Researcher: The target is a bacterial nucleotidyltransferase domain-containing protein: MVDATVMSAIRAYLDQVREAGIHVSRAVLFGSHARGQGGPDSDIDLVVIAPEFDPRPDRELVRRLWRVRATSDSRIEPIAAGVRQWEREDGSALLELARREGVEVG

The starting binder is a nanobody, numbered sequentially along its chain: QVQLVESGGGLVQVGGSLRLSCVVSGSTFNDYGVGWYRQAPGKRREMVADIWWDGETGYAGSVKGRFTISRDNAKKTSYLQMNNVKPEDTGVYYCRLLDYLGYWGQGTQVTVSS

Computed backbone of the complex, before any changes:
Amino acid sequence: MVDATVMSAIRAYLDQVREAGIHVSRAVLFGSHARGQGGPDSDIDLVVIAPEFDPRPDRELVRRLWRVRATSDSRIEPIAAGVRQWEREDGSALLELARREGVEVG
Amino acid sequence: QVQLVESGGGLVQVGGSLRLSCVVSGSTFNDYGVGWYRQAPGKRREMVADIWWDGETGYAGSVKGRFTISRDNAKKTSYLQMNNVKPEDTGVYYCRLLDYLGYWGQGTQVTVSS
């Protein structure tokens, strides 16, 4: 079970990402917190899925994701994925790991 | 394949200065931000400063006014100028491309001696 304070941090981050103009359709937590092994200092590995990231994220959108984490929770390690990219089940080993063991959180 | 190599670390006295370099190869360096992070023993790796392709910068509060990040796009290099260093600045310093996949360097040790 994902810790309630981690879920709160993720929700606040995603709200700010949406306020910054990115239409987040889904978000997937993976890594130690998704496995129930995260501590208070563990990274929050988060795939942010939005149509603006298809076929690949523009560099301004990537900067926006990183800027939002700076004003919310610095543990968050955002990974941008397009909606079609996420659904294809191909691509990076990191996204495949997130698909296999991740927990949808937004 | 992207590769990042940090250099310039070493021993520095409290109040002194040190300049770190991060050379990036095999990438479109000019399209992405560069972040500098540090990790002290027993602590989480934390962002220190970042710089984007257009020169926009950001700093952690603990280093603002003391550290300056810069980049030379022709040399695909970022610099971190550390001035007026303090014991809490001791740690391994890493550079990172702030792309959608987040590539890291191997790190360079900075030790601040009293």

Where do they meet?

Modeller: Mainly along a target helix bearing R59, E60, V62, R63, W66 and R67, beside a strand running from E77 to A80. The binder's N30 and D31 in CDR1 meet R59. In CDR2, W52 and W53 lie against the helix, while D54 and E56 form salt bridges with its arginines. In CDR3, R96 pairs with target E77. All structures and binding outcomes here are predictions from modelled interfaces, not measurements.

Researcher: What does L98→K in CDR3 do?

Modeller: It is predicted to bind more tightly, and becomes the parent, the best design so far. Lysine rests on target W66 as leucine does, plausibly because its long hydrocarbon stem suits an aromatic face. The binder's framework also gains contacts, Y37 with target E77 and M47 with W66, which may explain the improvement.

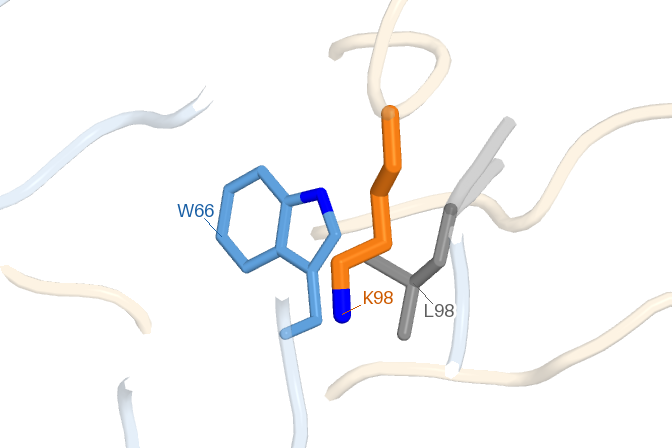
L98→K beside target W66, with the old side chain gray, the new one orange and target residues blue. Dashes in these pictures mark polar contacts in a single prediction; the discussion ignores those that don't recur across predictions.

Researcher: And D31→H + W53→Y + L101→F?

Modeller: That is expected to be a weaker binder. H31 touches target R59 without the salt bridge, and binder D54 ends up near the like-charged target E60. Y53 adds hydrogen bonds to R59 and E60, and F101 in CDR3 meets target I79 and L94, but these gains apparently fall short. No one change can be blamed.

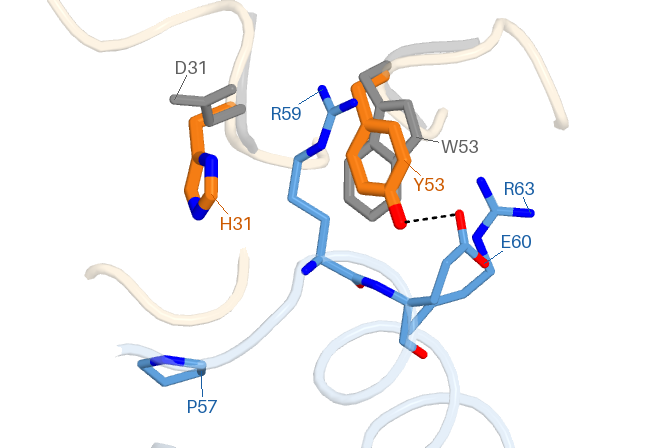
W53→Y and D31→H with target P57, R59, E60 and R63.

Researcher: How does K98→R + D99→G + Y100→N fare, all in CDR3?

Modeller: Predicted binding is about the same, so the parent stays. R98 keeps target W66 but approaches the positive R69. Glycine gives up D99's packing on target V62 and I79 and its hydrogen bond to the A80 backbone, and binder M47 leaves W66. N100 picks up target P57, perhaps offsetting those losses.

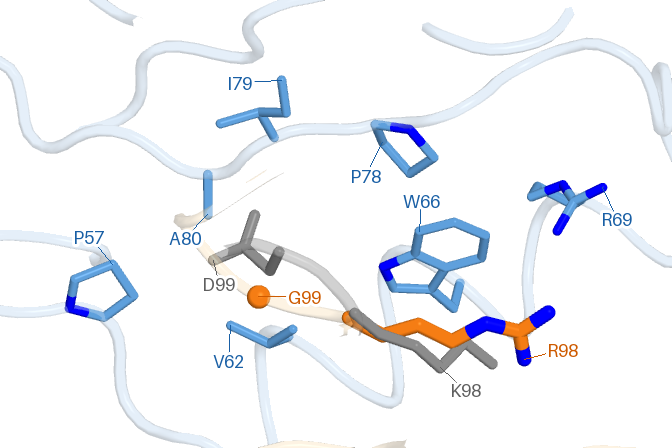
D99→G and K98→R with target V62, W66, R69, I79 and A80.

Researcher: What about E56→S + D99→Y + L101→F?

Modeller: It is predicted to bind far more weakly, with no reliable pose from which to read contacts. Serine cannot reproduce E56's salt bridges to target R63 and R67, and tyrosine may crowd the space by V62 and I79, but the causes are not separable.

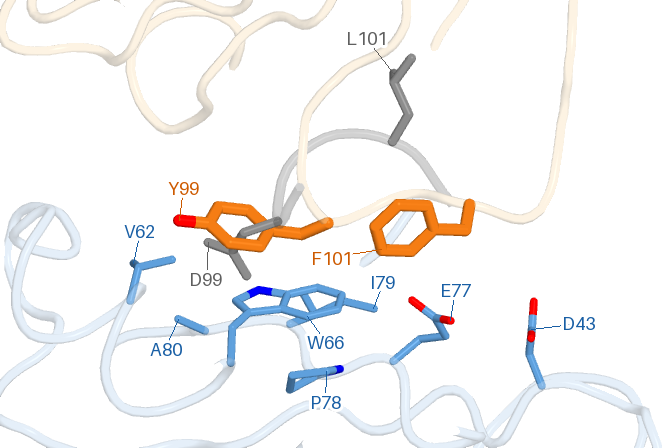
D99→Y and L101→F with target V62, W66, E77, I79 and A80.

Researcher: Take D54→W by itself.

Modeller: A much weaker binder is expected, again without a trustworthy pose. The parent's D54 pairs with target R63. Tryptophan removes that charge and adds a large ring, and either could unsettle CDR2.

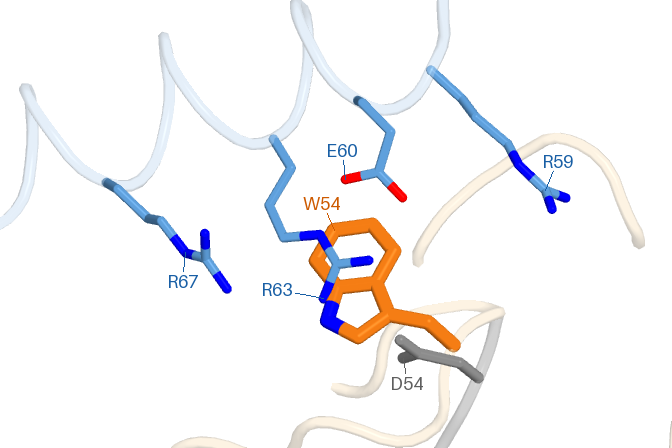
D54→W laid onto the parent's pose, with target R59, E60, R63 and R67.

Researcher: And reversing a charge with E56→R?

Modeller: The prediction is far weaker binding, and no dependable placement emerges. Glutamate here bridges target R63 and R67. Arginine would face two charges of its own sign, so repulsion is a likely cause.

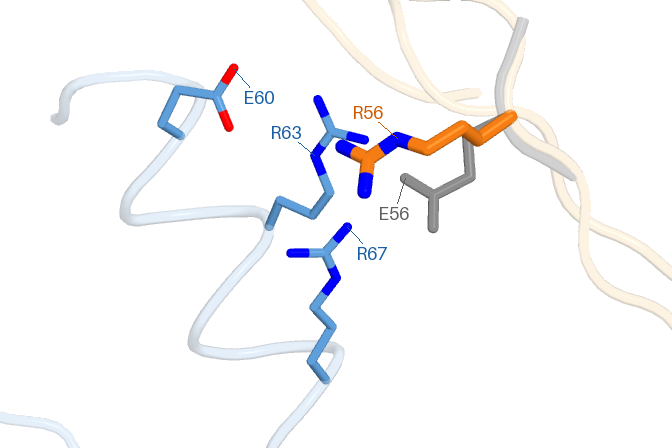
E56→R laid onto the parent's pose, with target E60, R63 and R67.

Researcher: What comes of D54→Y + E56→V + D99→M?

Modeller: This variant is expected to be a far weaker binder, and its pose is uncertain. Both CDR2 acids go, leaving target R63 and R67 without those partners. That could be enough, so little can be concluded about methionine at 99.

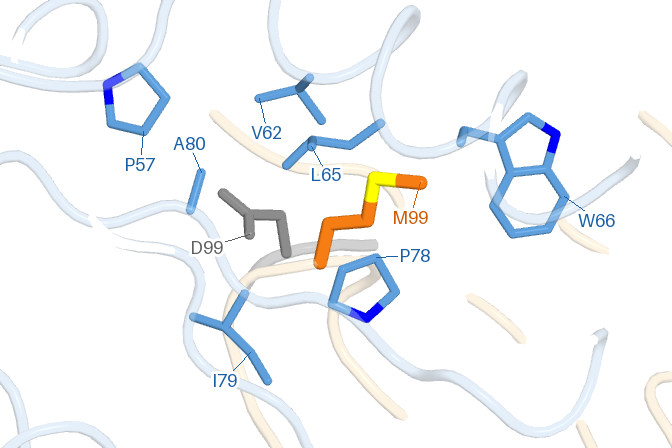
D99→M with target V62, L65, W66, I79 and A80.

Researcher: How about N30→S + W52→F + D99→G?

Modeller: It is predicted to bind more weakly. F52 retains tryptophan's contacts with target R63 and W66, but S30 only grazes R59 and G99 loses the bond to A80. Binder W53 also leaves target E60, while D54 moves close to that acid. A new hydrogen bond from binder W104 to target D43 does not seem to compensate.

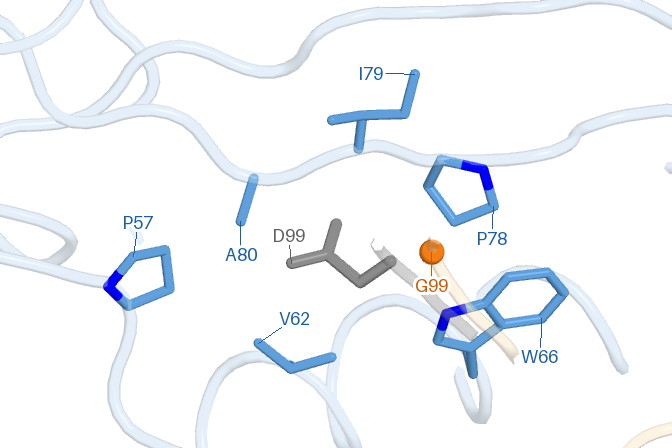
D99→G with target V62, W66, P78, I79 and A80.

Researcher: And D31→F + D54→Y + K98→Y?

Modeller: Much weaker binding is predicted, with no convincing pose. Aromatic rings replace the acids that pair with target R59 and R63, and the lysine on W66. The result fits a need for D54, though it does not isolate that position.

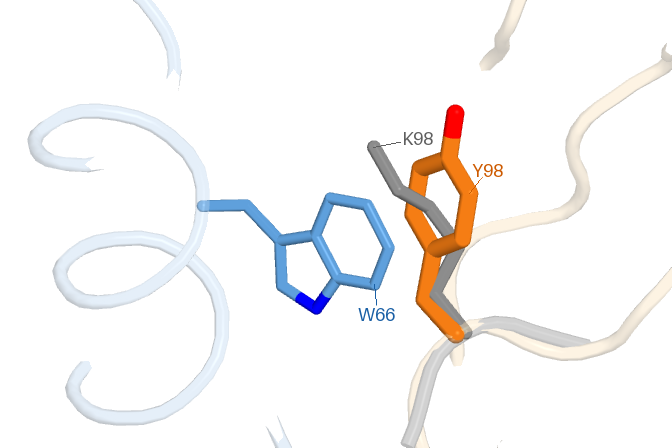
K98→Y laid onto the parent's pose, beside target W66.

Researcher: What does N30→S + E56→D + D99→N give?

Modeller: It is expected to be a much stronger binder, and becomes the parent. S30 keeps the backbone hydrogen bond to target R59. The shorter D56 holds R67 but releases R63, which D54 still pairs with. N99 sits against target V62 and A80 and keeps the bond to the A80 backbone, now without a charge.

Elsewhere, binder R44 gains target S42, and L101 forms backbone-to-backbone hydrogen bonds with target A93 and L94. A neutral residue at 99 may let CDR3 settle more closely, but the three changes share the credit.

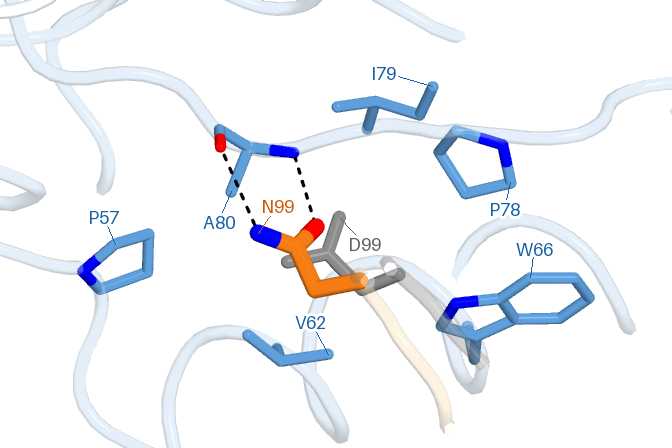
D99→N with target V62, W66, I79 and A80.

Researcher: From that parent, what does N99→L do?

Modeller: Far weaker binding is predicted, and the pose becomes unreliable. Leucine is close to asparagine in size, but its side chain cannot hydrogen bond to the target's A80 backbone. Hydrophobic packing near V62 seems a poor substitute.

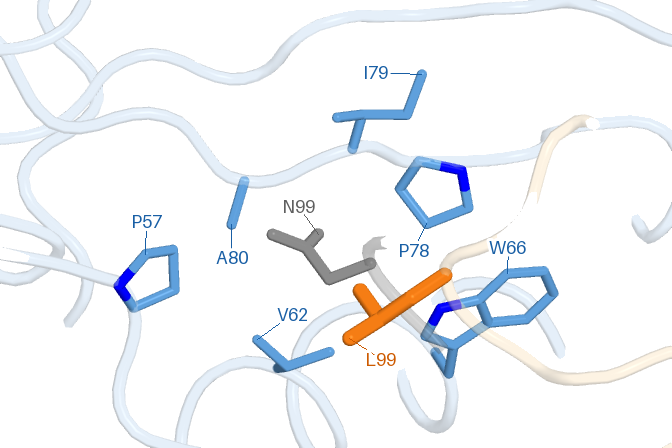
N99→L with target V62, W66, I79 and A80.

Researcher: And D31→E?

Modeller: It is predicted to bind about as tightly as the parent, which is kept. The longer glutamate hardly reaches target R59, and the salt bridge disappears. That suggests this particular pair contributes little.

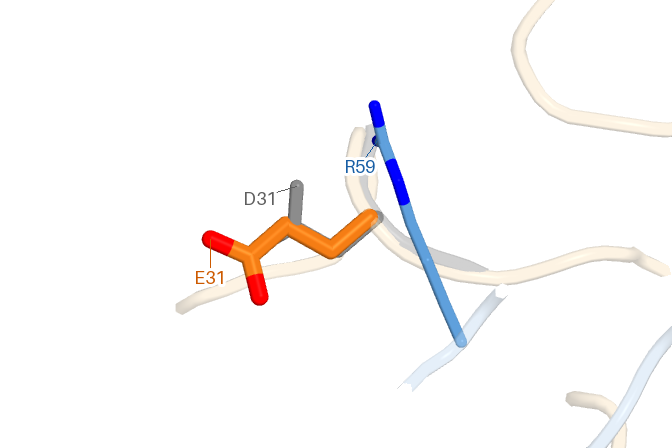
D31→E beside target R59.

Researcher: What about D31→Q + D54→W + L101→I?

Modeller: Expect a much weaker binder, with no credible pose. D54→W again removes a partner of target R63, and is already damaging alone in the earlier parent. Isoleucine might also disturb L101's fit against target S92 and L95, but this round cannot show that.

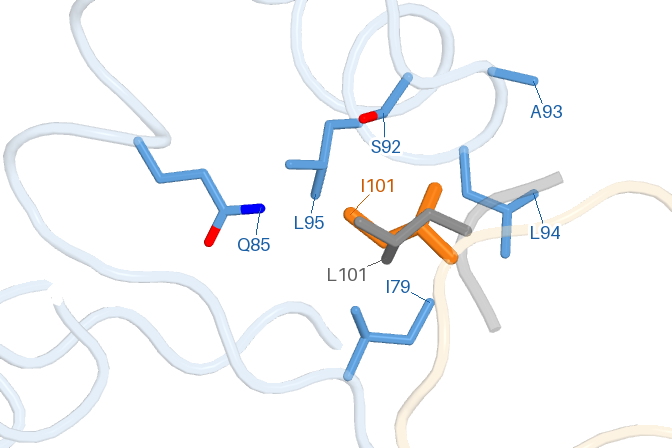
L101→I laid onto the parent's pose, with target S92, A93, L94 and L95.

Researcher: How does N99→T compare?

Modeller: It is predicted to bind far more weakly. The pose shifts, and threonine just brushes target V62 and W66, with no bond to A80. Binder L101 loses its backbone bonds and M47 leaves W66, although R96 gains a salt bridge to target E77. Polarity alone seems insufficient, since the shorter, branched threonine probably lacks asparagine's reach.

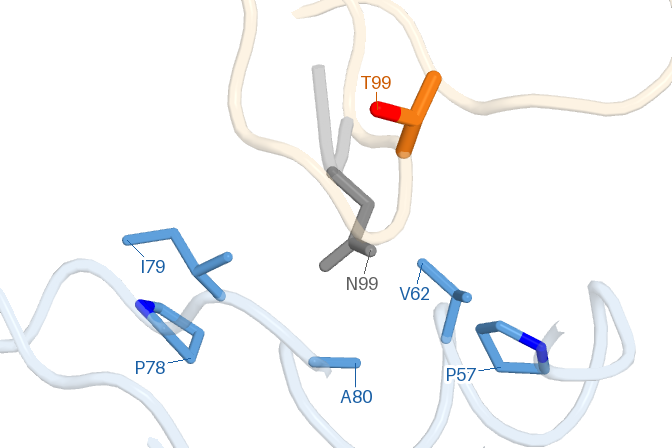
N99→T with target P57, V62, P78, I79 and A80.

Researcher: And Y103→E, at the end of CDR3?

Modeller: A far weaker binder is expected. Tyrosine lies against target A93, whereas glutamate scarcely meets it. L101's backbone bonds to A93 and L94 vanish too, as does binder Y37's packing on target E77. The ring may brace the loop in a way that a flexible, charged side chain cannot.

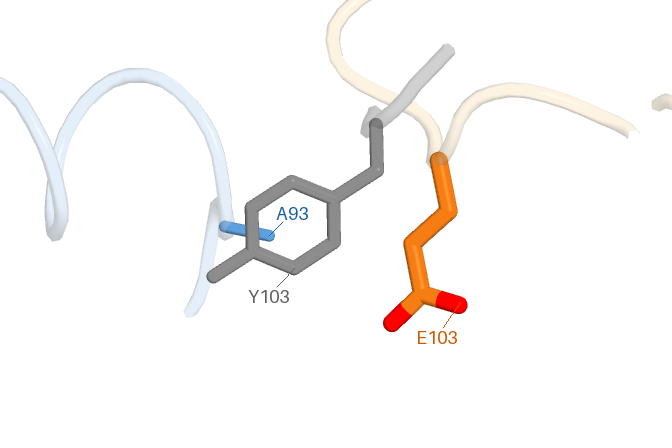
Y103→E beside target A93.

Researcher: What happens with D54→P + R96→K + Y103→N?

Modeller: Predicted binding is much weaker. None of the new residues holds a lasting contact, so the salt bridge to target R63 and the packing on A93 are gone. The parent's R96 only skims target L94. Binder D31 and Y37 also lose their partners, despite W52 gaining target R59 and V62. Two of these positions are sensitive on their own, leaving lysine's effect unclear.

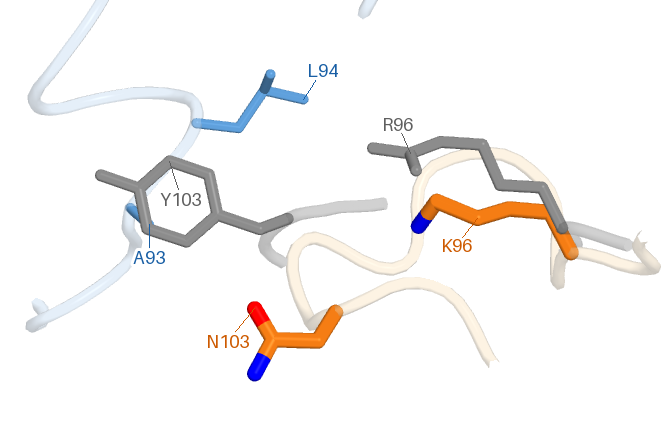
Y103→N and R96→K with target A93 and L94.

Researcher: And G102→L?

Modeller: That is predicted to bind more weakly. Glycine lightly touches target A93 and L94, and leucine makes no stable contact. Neighbouring L101 now packs against L94 but loses both backbone bonds. Binder R44 leaves target S42, while R96 pairs with E77. Glycine may permit a loop shape that leucine resists.

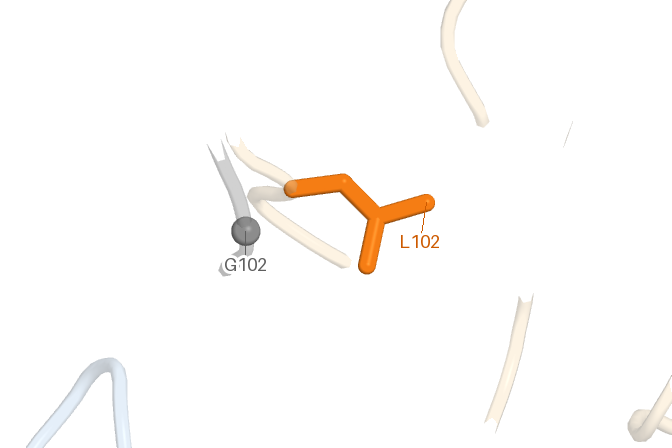
G102→L with the parent laid onto the new pose, and no target residue near enough to draw.

Researcher: Which design is best overall?

Modeller: The one carrying L98→K and N30→S + E56→D + D99→N. It is expected to be a much stronger binder than the start, and its interface is confidently modelled.

Its sequence is: QVQLVESGGGLVQVGGSLRLSCVVSGSTFSDYGVGWYRQAPGKRREMVADIWWDGDTGYAGSVKGRFTISRDNAKKTSYLQMNNVKPEDTGVYYCRLKNYLGYWGQGTQVTVSS

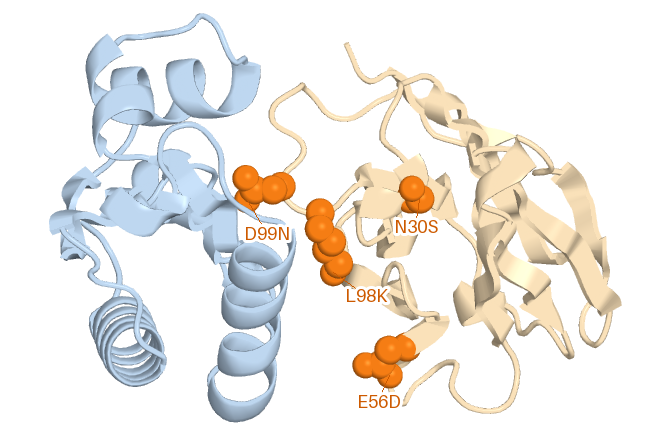
The final complex, with the target pale blue, the binder pale orange and side chains that differ from the start as orange spheres.

Researcher: So what does this target want from a binder?

Modeller: The predictions favor acids at binder positions 54 and 56, facing target R63 and R67, with the salt bridge from 31 to R59 mattering less. W52 and W53 cover the helix, and K98 and M47 lie on target W66. Framework Y37 and R44 add polar contacts with target E77 and D43, though neither is tested by a change.

In CDR3, the predictions favor asparagine at 99 to reach the target's A80 backbone, glycine at 102 and tyrosine at 103. Together these appear to hold L101's backbone against target A93 and L94. They disfavor bulk in place of the acid at 54, positive charge at 56, leucine or threonine at 99, leucine at 102 and glutamate at 103.